# Side-chain substitutions in a nanobody designed against a RelE/ParE family toxin

A surface that mixes nonpolar side chains with charges and exposed backbone poses a chemical problem: a binder must cover the hydrocarbon while compensating the polar groups for the water they lose. The site studied here, on a type II toxin-antitoxin system RelE/ParE family toxin from Chloroflexota, combined leucine-rich helices with an open strand edge. All structures and binding effects described were computed estimates, which only experiments could confirm.

Target sequence: MYQLKLTSRAQRQLDKLPAEDLGRIVAALQQLGGNPRPSGAKKLRGSIYRIRVGDWRIIYAVLDKDNLIIVGKIARRSKDTYDRMKDLF

Starting nanobody sequence: QLQLVESGGGLVQPGGSLRLSCEASGFTFYSIIEGWYRQAPGKQRELVAYITRYGETYYADSVKGRFTISRDNAKNTVYLQMNSLRPEDTAIYYCAKFIFHKDGGFRSYWGKGTPVTVSS

Residues were numbered sequentially along each chain, without an antibody numbering scheme. Of the nanobody's binding loops, CDR1 and CDR2 faced the target helices, while CDR3 spanned helices and strand. All mutations were in the binder, and each variant was made from and compared with the baseline, the best design up to that point.

(1) The first variant combined p.Thr52Met and p.Tyr54Arg in CDR2 with p.Gly105Leu in CDR3. Thr52 had rested on target Ala19, Tyr54 had packed against and hydrogen-bonded to target Asp15, and Gly105 had grazed target Leu4 and Lys5. The variant was predicted to bind more tightly and became the baseline. Met52 reached target Leu22 as well as Ala19, Arg54 bonded to the backbone of target Asp15, and Leu105 lay against target Gln3 and Lys5. Greater nonpolar coverage and a positive charge near an acid plausibly helped, although no mutation could be credited individually.

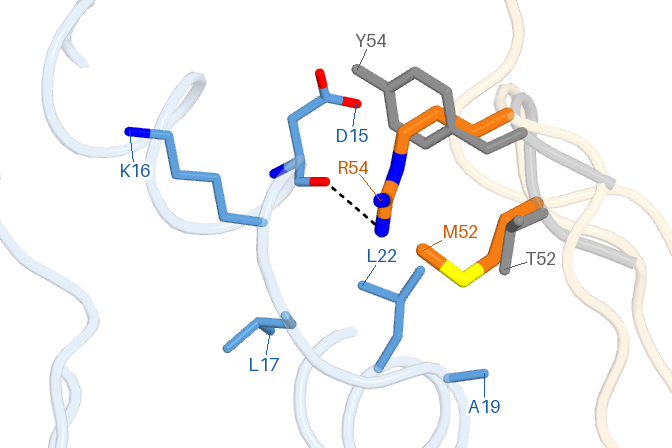
Mutations p.Thr52Met and p.Tyr54Arg near target Asp15, Ala19 and Leu22, with old side chains in gray, new ones in orange and target residues in blue. Here and below, any dashes link polar atoms that lie close in one sampled model; only those that persist from model to model count as bonds in the text.

(2) The mutation p.Arg54Lys replaced the arginine that bonded to the backbone of target Asp15. Computed binding was essentially unchanged, and the baseline kept arginine. Lys54 only brushed that aspartate, which suggested that the hydrogen bond mattered little, at least while the positive charge remained.

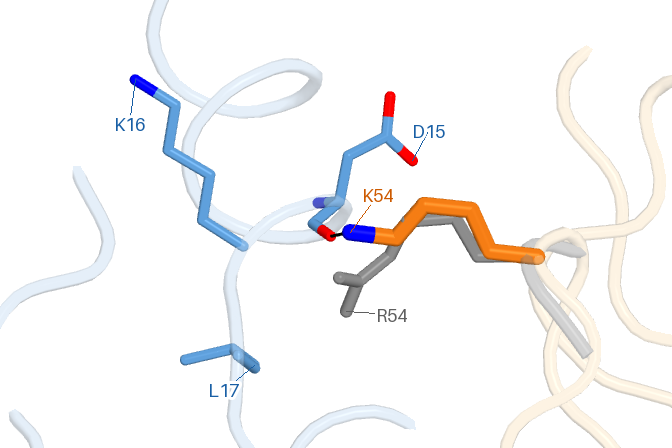
Mutation p.Arg54Lys beside target Asp15, Lys16 and Leu17.

(3) Next, p.Glu56Asp shortened a CDR2 residue lying against target Ala19, while p.Phe98Glu replaced a CDR3 ring that covered target Val26 and Gln30. The pair underperformed in silico and was dropped. Asp56 scarcely reached the alanine, whereas Glu98 kept the valine contact and hydrogen-bonded to the glutamine. That bond may not have repaid the cost of placing a carboxylate against hydrocarbon, though the shorter residue 56 could also have contributed.

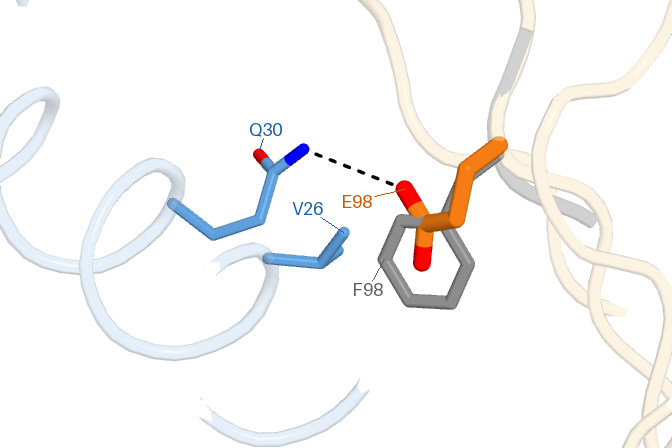
Mutation p.Phe98Glu with target Val26 and Gln30.

(4) With p.Arg54Asp, the residue bonded to the backbone of target Asp15 had its charge reversed. This was expected to reduce affinity, so arginine stayed. Asp54 made no persistent contact with the target. Since lysine had been tolerated, the likely cause was electrostatic, with repulsion from the target aspartate replacing attraction.

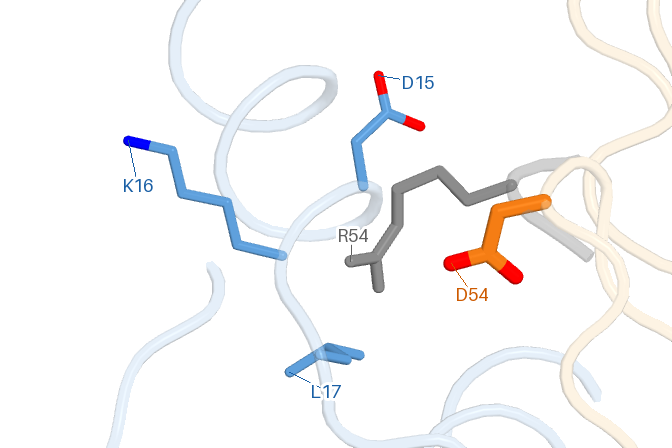
Mutation p.Arg54Asp near target Asp15, Lys16 and Leu17.

(5) This variant joined p.Ile33Thr in CDR1 with p.Tyr50Trp and p.Arg54Trp in CDR2. Ile33 had contacted target Leu22 and Val26, and Arg54 the backbone of target Asp15. Tyr50 had lain across target Ala19, Leu22 and Gly23, hydrogen-bonding to the alanine and glycine backbones. Computed binding went down sharply, and the variant was discarded. It could not be placed reliably on the target, leaving no contacts to interpret. Added polarity at a nonpolar patch and crowding by bulky indole rings were both possible causes.

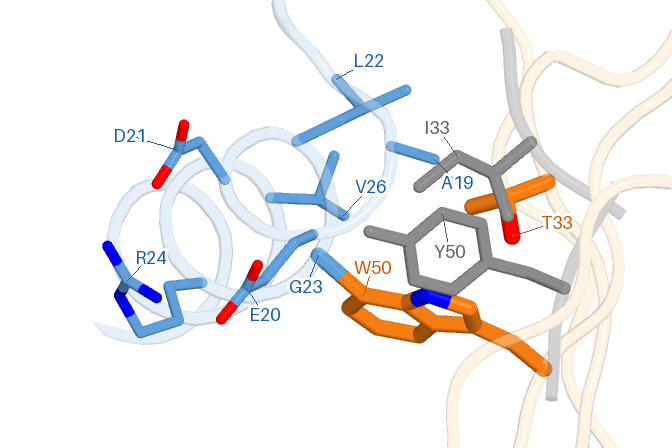
Mutations p.Tyr50Trp and p.Ile33Thr with target Ala19, Leu22, Gly23 and Val26.

(6) The CDR2 mutation p.Tyr58Asp accompanied p.Asp103Asn and p.Gly104Asn in CDR3. Tyr58 had covered target Ala19 and Glu20, Asp103 had lightly touched target Lys5, and Gly104 had shared a backbone hydrogen bond with target Leu6. Together, the mutations were predicted to destabilize the complex greatly, and none was kept. Asp58 met only target Glu20, a like charge, and Asn103 remained marginal. Asn104 retained the backbone bond and added a bond to target Gln11, while binder Leu47 reached target Gly23. Charge repulsion or the loss of glycine's flexibility may have outweighed these gains.

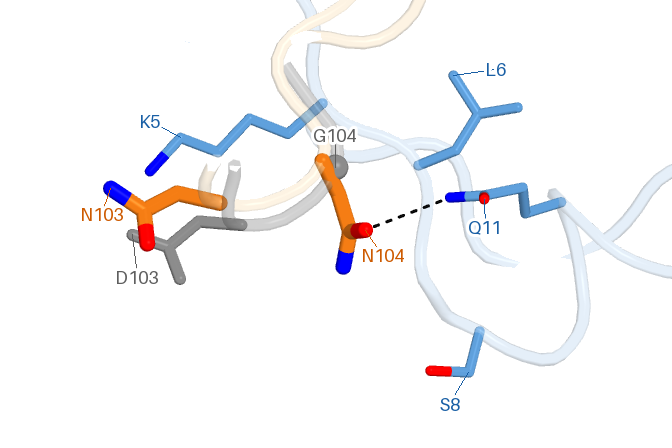
Mutations p.Gly104Asn and p.Asp103Asn beside target Lys5, Leu6, Ser8 and Gln11.

(7) Mutations p.Tyr50Thr, p.Phe98His and p.Gly104Asp altered, respectively, the tyrosine bonded to target Ala19 and Gly23, the ring over target Val26 and Gln30, and the glycine paired with target Leu6. The variant was predicted to bind far more weakly and was set aside. No dependable binding arrangement emerged, so the cause remained uncertain, although exchanging large aromatic residues for smaller, more polar ones could have removed much of the packing against the helix.

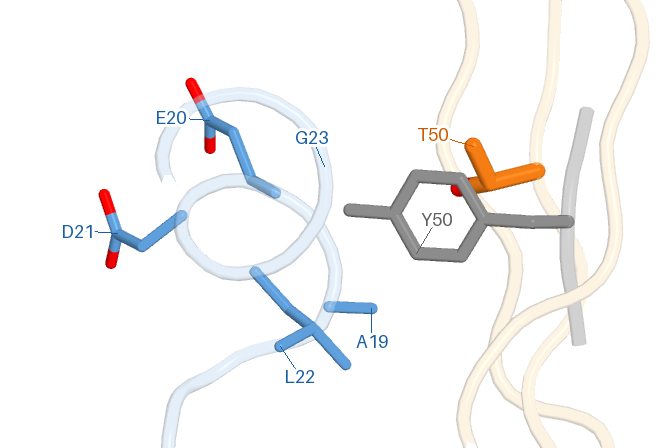
Mutation p.Tyr50Thr with target residues Ala19 through Gly23.

(8) The conservative mutations p.Ile33Leu and p.Asp103Glu were tested together. Ile33 had sat against target Leu22 and Val26, and Asp103 had hardly reached target Lys5. This variant outperformed the baseline in silico and replaced it. Leu33 kept the same partners, while Glu103 formed a salt bridge with the lysine. Glutamate's extra methylene probably supplied the reach, and leucine's different branching may have improved the fit, but their contributions were not separated.

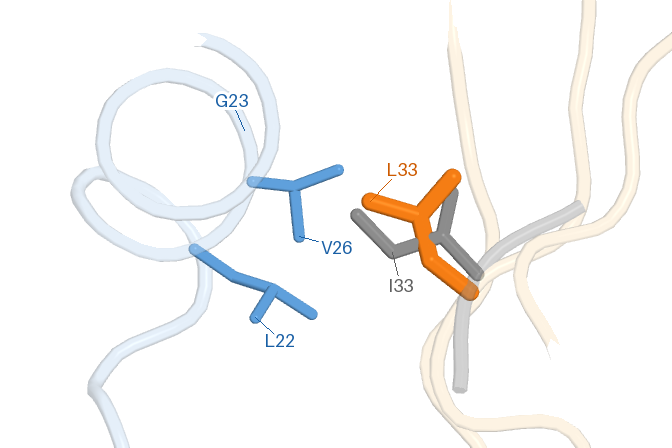
Mutation p.Ile33Leu against target Leu22, Gly23 and Val26.

(9) All three loops changed with p.Ile32His, p.Arg53Gly and p.Gly104Arg. Ile32 had contacted target Leu14, Asp15 and Leu22, Arg53 had formed a salt bridge with that aspartate, and Gly104 had paired with target Leu6. Computed binding fell steeply, and the baseline stood. His32 hydrogen-bonded to target Gln11 and Asp15, and Arg104 spread over target Leu6, Thr7, Ser8 and Gln11. However, Gly53 lost the salt bridge, and binder Leu33, Phe98 and Phe106 lost contact with target Val26, Gln30 and Leu6, respectively. The new interactions seemed to come at the expense of established packing.

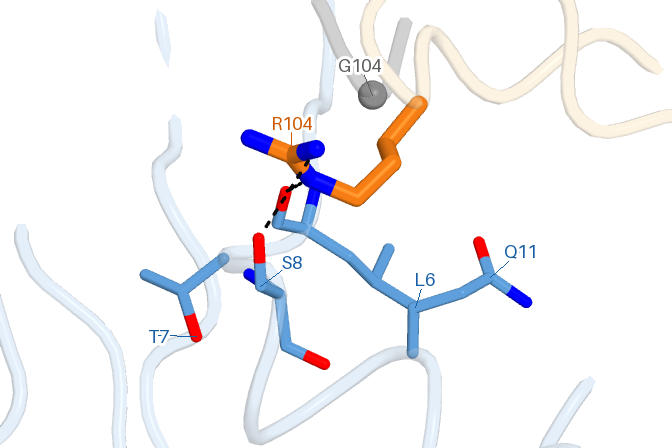
Mutation p.Gly104Arg alongside target Leu6, Thr7, Ser8 and Gln11.

(10) In the next variant, p.Ile32Val trimmed the residue touching target Leu14, Asp15 and Leu22, and p.Phe106Tyr added a hydroxyl to a CDR3 ring seated among target Leu4, Leu6, Val26 and Leu29. The combination was expected to reduce affinity and was not retained. Val32 no longer reached target Asp15, and Tyr106 lost target Val26 while preserving its backbone bond to target Leu4. Either the smaller side chain or a hydroxyl in nonpolar surroundings could have been responsible.

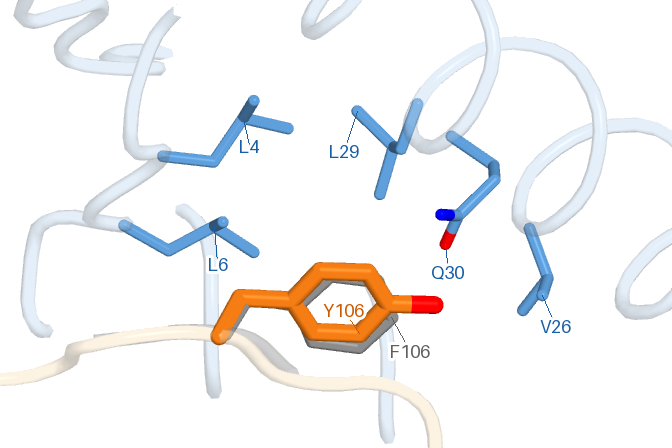
Mutation p.Phe106Tyr among target Leu4, Leu6, Val26, Leu29 and Gln30.

(11) The mutation p.Leu33Ser was paired with p.Phe100Gly in CDR3. Leu33 had covered target Leu22 and Val26, and Phe100 had rested on target Leu6, Gln11 and Leu14. The variant underperformed severely in silico and was rejected. Its position on the target could not be established. Stripping hydrocarbon from both loops at once was a plausible cause, and glycine may also have loosened CDR3.

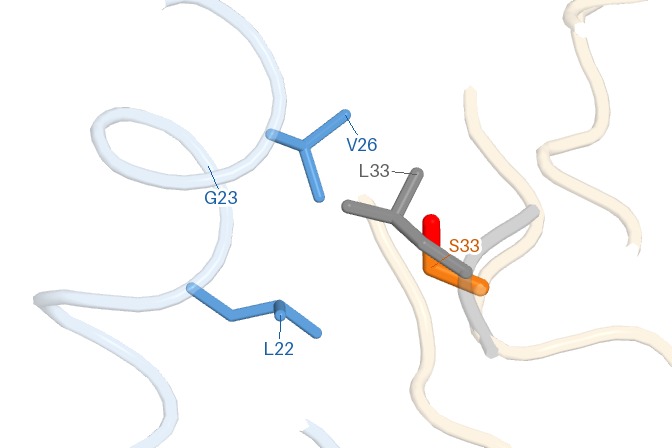
Mutation p.Leu33Ser, superimposed on the baseline's pose, with target Leu22, Gly23 and Val26.

(12) On its own, p.Leu105Arg put a positive charge where leucine had lain against target Gln3 and Lys5. Weaker binding was predicted, and leucine was kept. Arg105 contacted the glutamine but no longer the lysine. Leucine could presumably rest on the lysine's aliphatic stem without the repulsion that arginine would experience.

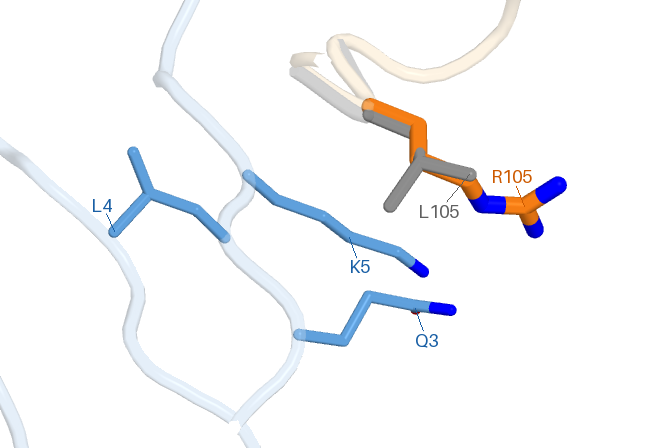
Mutation p.Leu105Arg next to target Gln3, Leu4 and Lys5.

(13) The single mutation p.Gly104Glu added an acidic side chain where the binder backbone bonded to target Leu6. It was predicted to destabilize the complex markedly and was not adopted. Glu104 kept the backbone bond and formed a salt bridge with target Lys5, but binder Glu103 lost its own bridge to that lysine. Because every variant replacing Gly104 had fared much worse, whatever the new charge, the loop probably relied on a backbone geometry best suited to glycine.

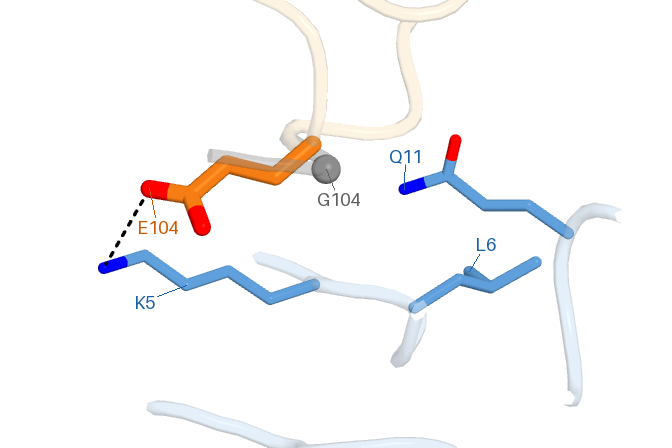
Mutation p.Gly104Glu near target Lys5, Leu6 and Gln11.

(14) With p.Phe100Val, a small branched side chain replaced the ring that touched target Leu6, Gln11 and Leu14. Computed binding went up, making this the new baseline. Val100 contacted only target Gln11. Binder Glu56 gained contact with target Ala19, but Glu103 lost its salt bridge, and binder Ile32 and Phe106 lost target Asp15 and Val26, respectively. The contacts did not explain the improvement, though valine may have eased crowding or favored an extended backbone.

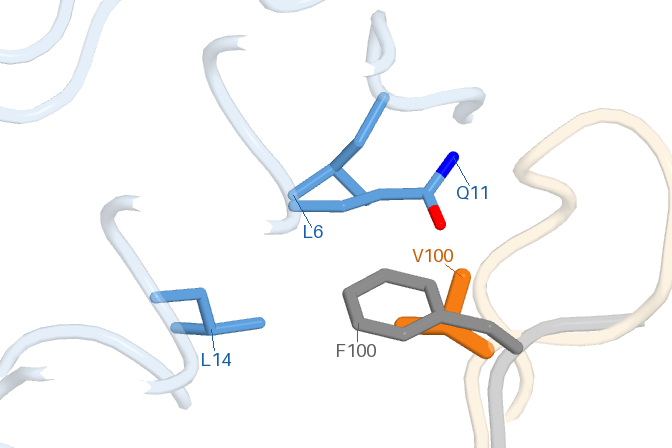
Mutation p.Phe100Val with target Leu6, Gln11 and Leu14.

(15) At the same position, p.Val100His replaced the valine resting on target Gln11. This variant was predicted to bind much more weakly, so valine remained. His100 made only glancing contact with the glutamine, and binder Phe106 lost target Leu29. A polar ring may have been poorly accommodated at the edge of the target's leucine cluster.

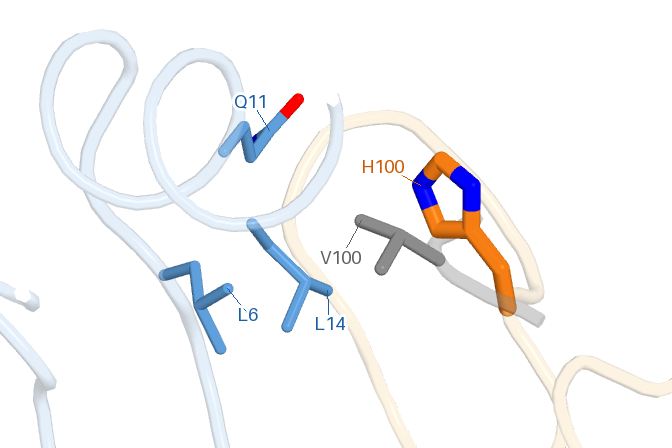
Mutation p.Val100His beside target Leu6, Gln11 and Leu14.

(16) Another variant combined p.Arg53Phe, p.Val100Phe and p.Ser108Gly. Arg53 had formed a salt bridge with target Asp15, Val100 had touched target Gln11, and Ser108 in CDR3 had hydrogen-bonded to target Gln30. It underperformed in silico and was not carried forward. Phe100 recovered its earlier contacts, but neither Phe53 nor Gly108 engaged the target steadily. The lost polar interactions may have mattered, although the return to Phe100, already less favorable than valine, could have accounted for the decline.

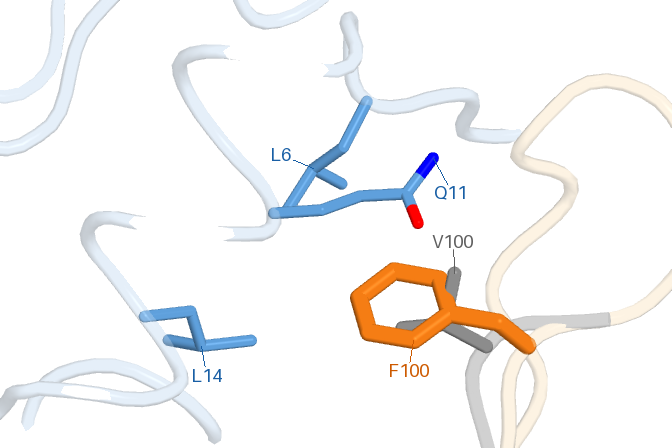
Mutation p.Val100Phe near target Leu6, Gln11 and Leu14.

(17) The mutation p.Glu56Gly removed a side chain that leaned on target Ala19. Predicted affinity stayed about level, and the baseline was retained. Gly56 barely reached the alanine, while binder Tyr50 gained packing against it and binder Phe106 met target Gln30. The glutamate's contact therefore appeared dispensable, or readily compensated.

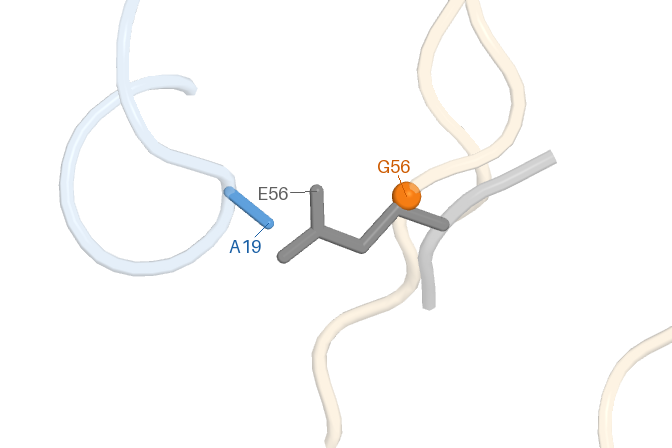
Mutation p.Glu56Gly next to target Ala19.

The best design overall was variant 14, which carried p.Ile33Leu, p.Thr52Met, p.Tyr54Arg, p.Phe100Val, p.Asp103Glu and p.Gly105Leu. It was predicted to bind far more tightly than the starting nanobody, and its interface was modelled with confidence.

Final nanobody sequence: QLQLVESGGGLVQPGGSLRLSCEASGFTFYSILEGWYRQAPGKQRELVAYIMRRGETYYADSVKGRFTISRDNAKNTVYLQMNSLRPEDTAIYYCAKFIVHKEGLFRSYWGKGTPVTVSS

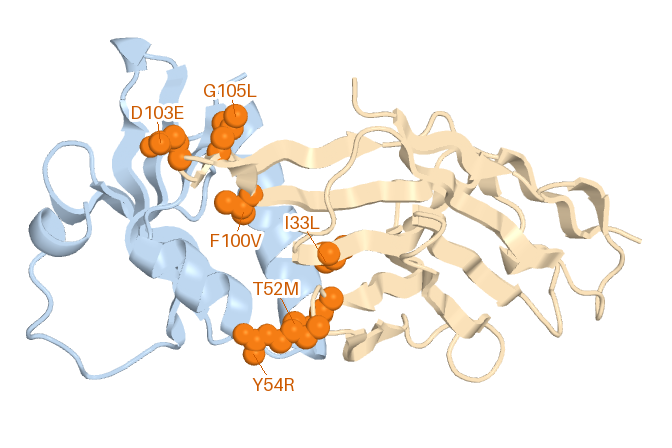
The whole final complex, with the target in pale blue, the binder in pale orange and side chains that differ from the start as orange spheres.

Taken together, the predictions favored a binder that covered the target helices with nonpolar side chains while pairing its backbone with the target strand. Binder Ile32, Leu33, Met52 and Phe98 covered target Leu14, Leu22 and Val26, with binder Tyr50 bonded to the helix backbone and Tyr58 alongside. In CDR3, Gly104 and Phe106 supplied the backbone pairing, the Phe106 ring sat among target leucines, and Leu105 lay on the strand. Compact, nonpolar valine was preferred at binder position 100. The polar links ran from binder Arg53 to target Asp15 and from binder Ser108 to target Gln30, though neither was tested alone. Binder position 54 accepted either arginine or lysine, and position 56 tolerated glycine.

The predictions disfavored replacing binder Gly104, or introducing histidine at 100, aspartate at 54 or arginine at 105, the last two placing like charges near each other across the interface. Less directly, the combined mutations argued against more polar residues at binder positions 32, 33, 98 and 106, and against replacing Tyr50 or Tyr58. Added hydrogen bonds and salt bridges were not favored when they came with disturbed nonpolar packing or the loss of the glycine at the strand edge.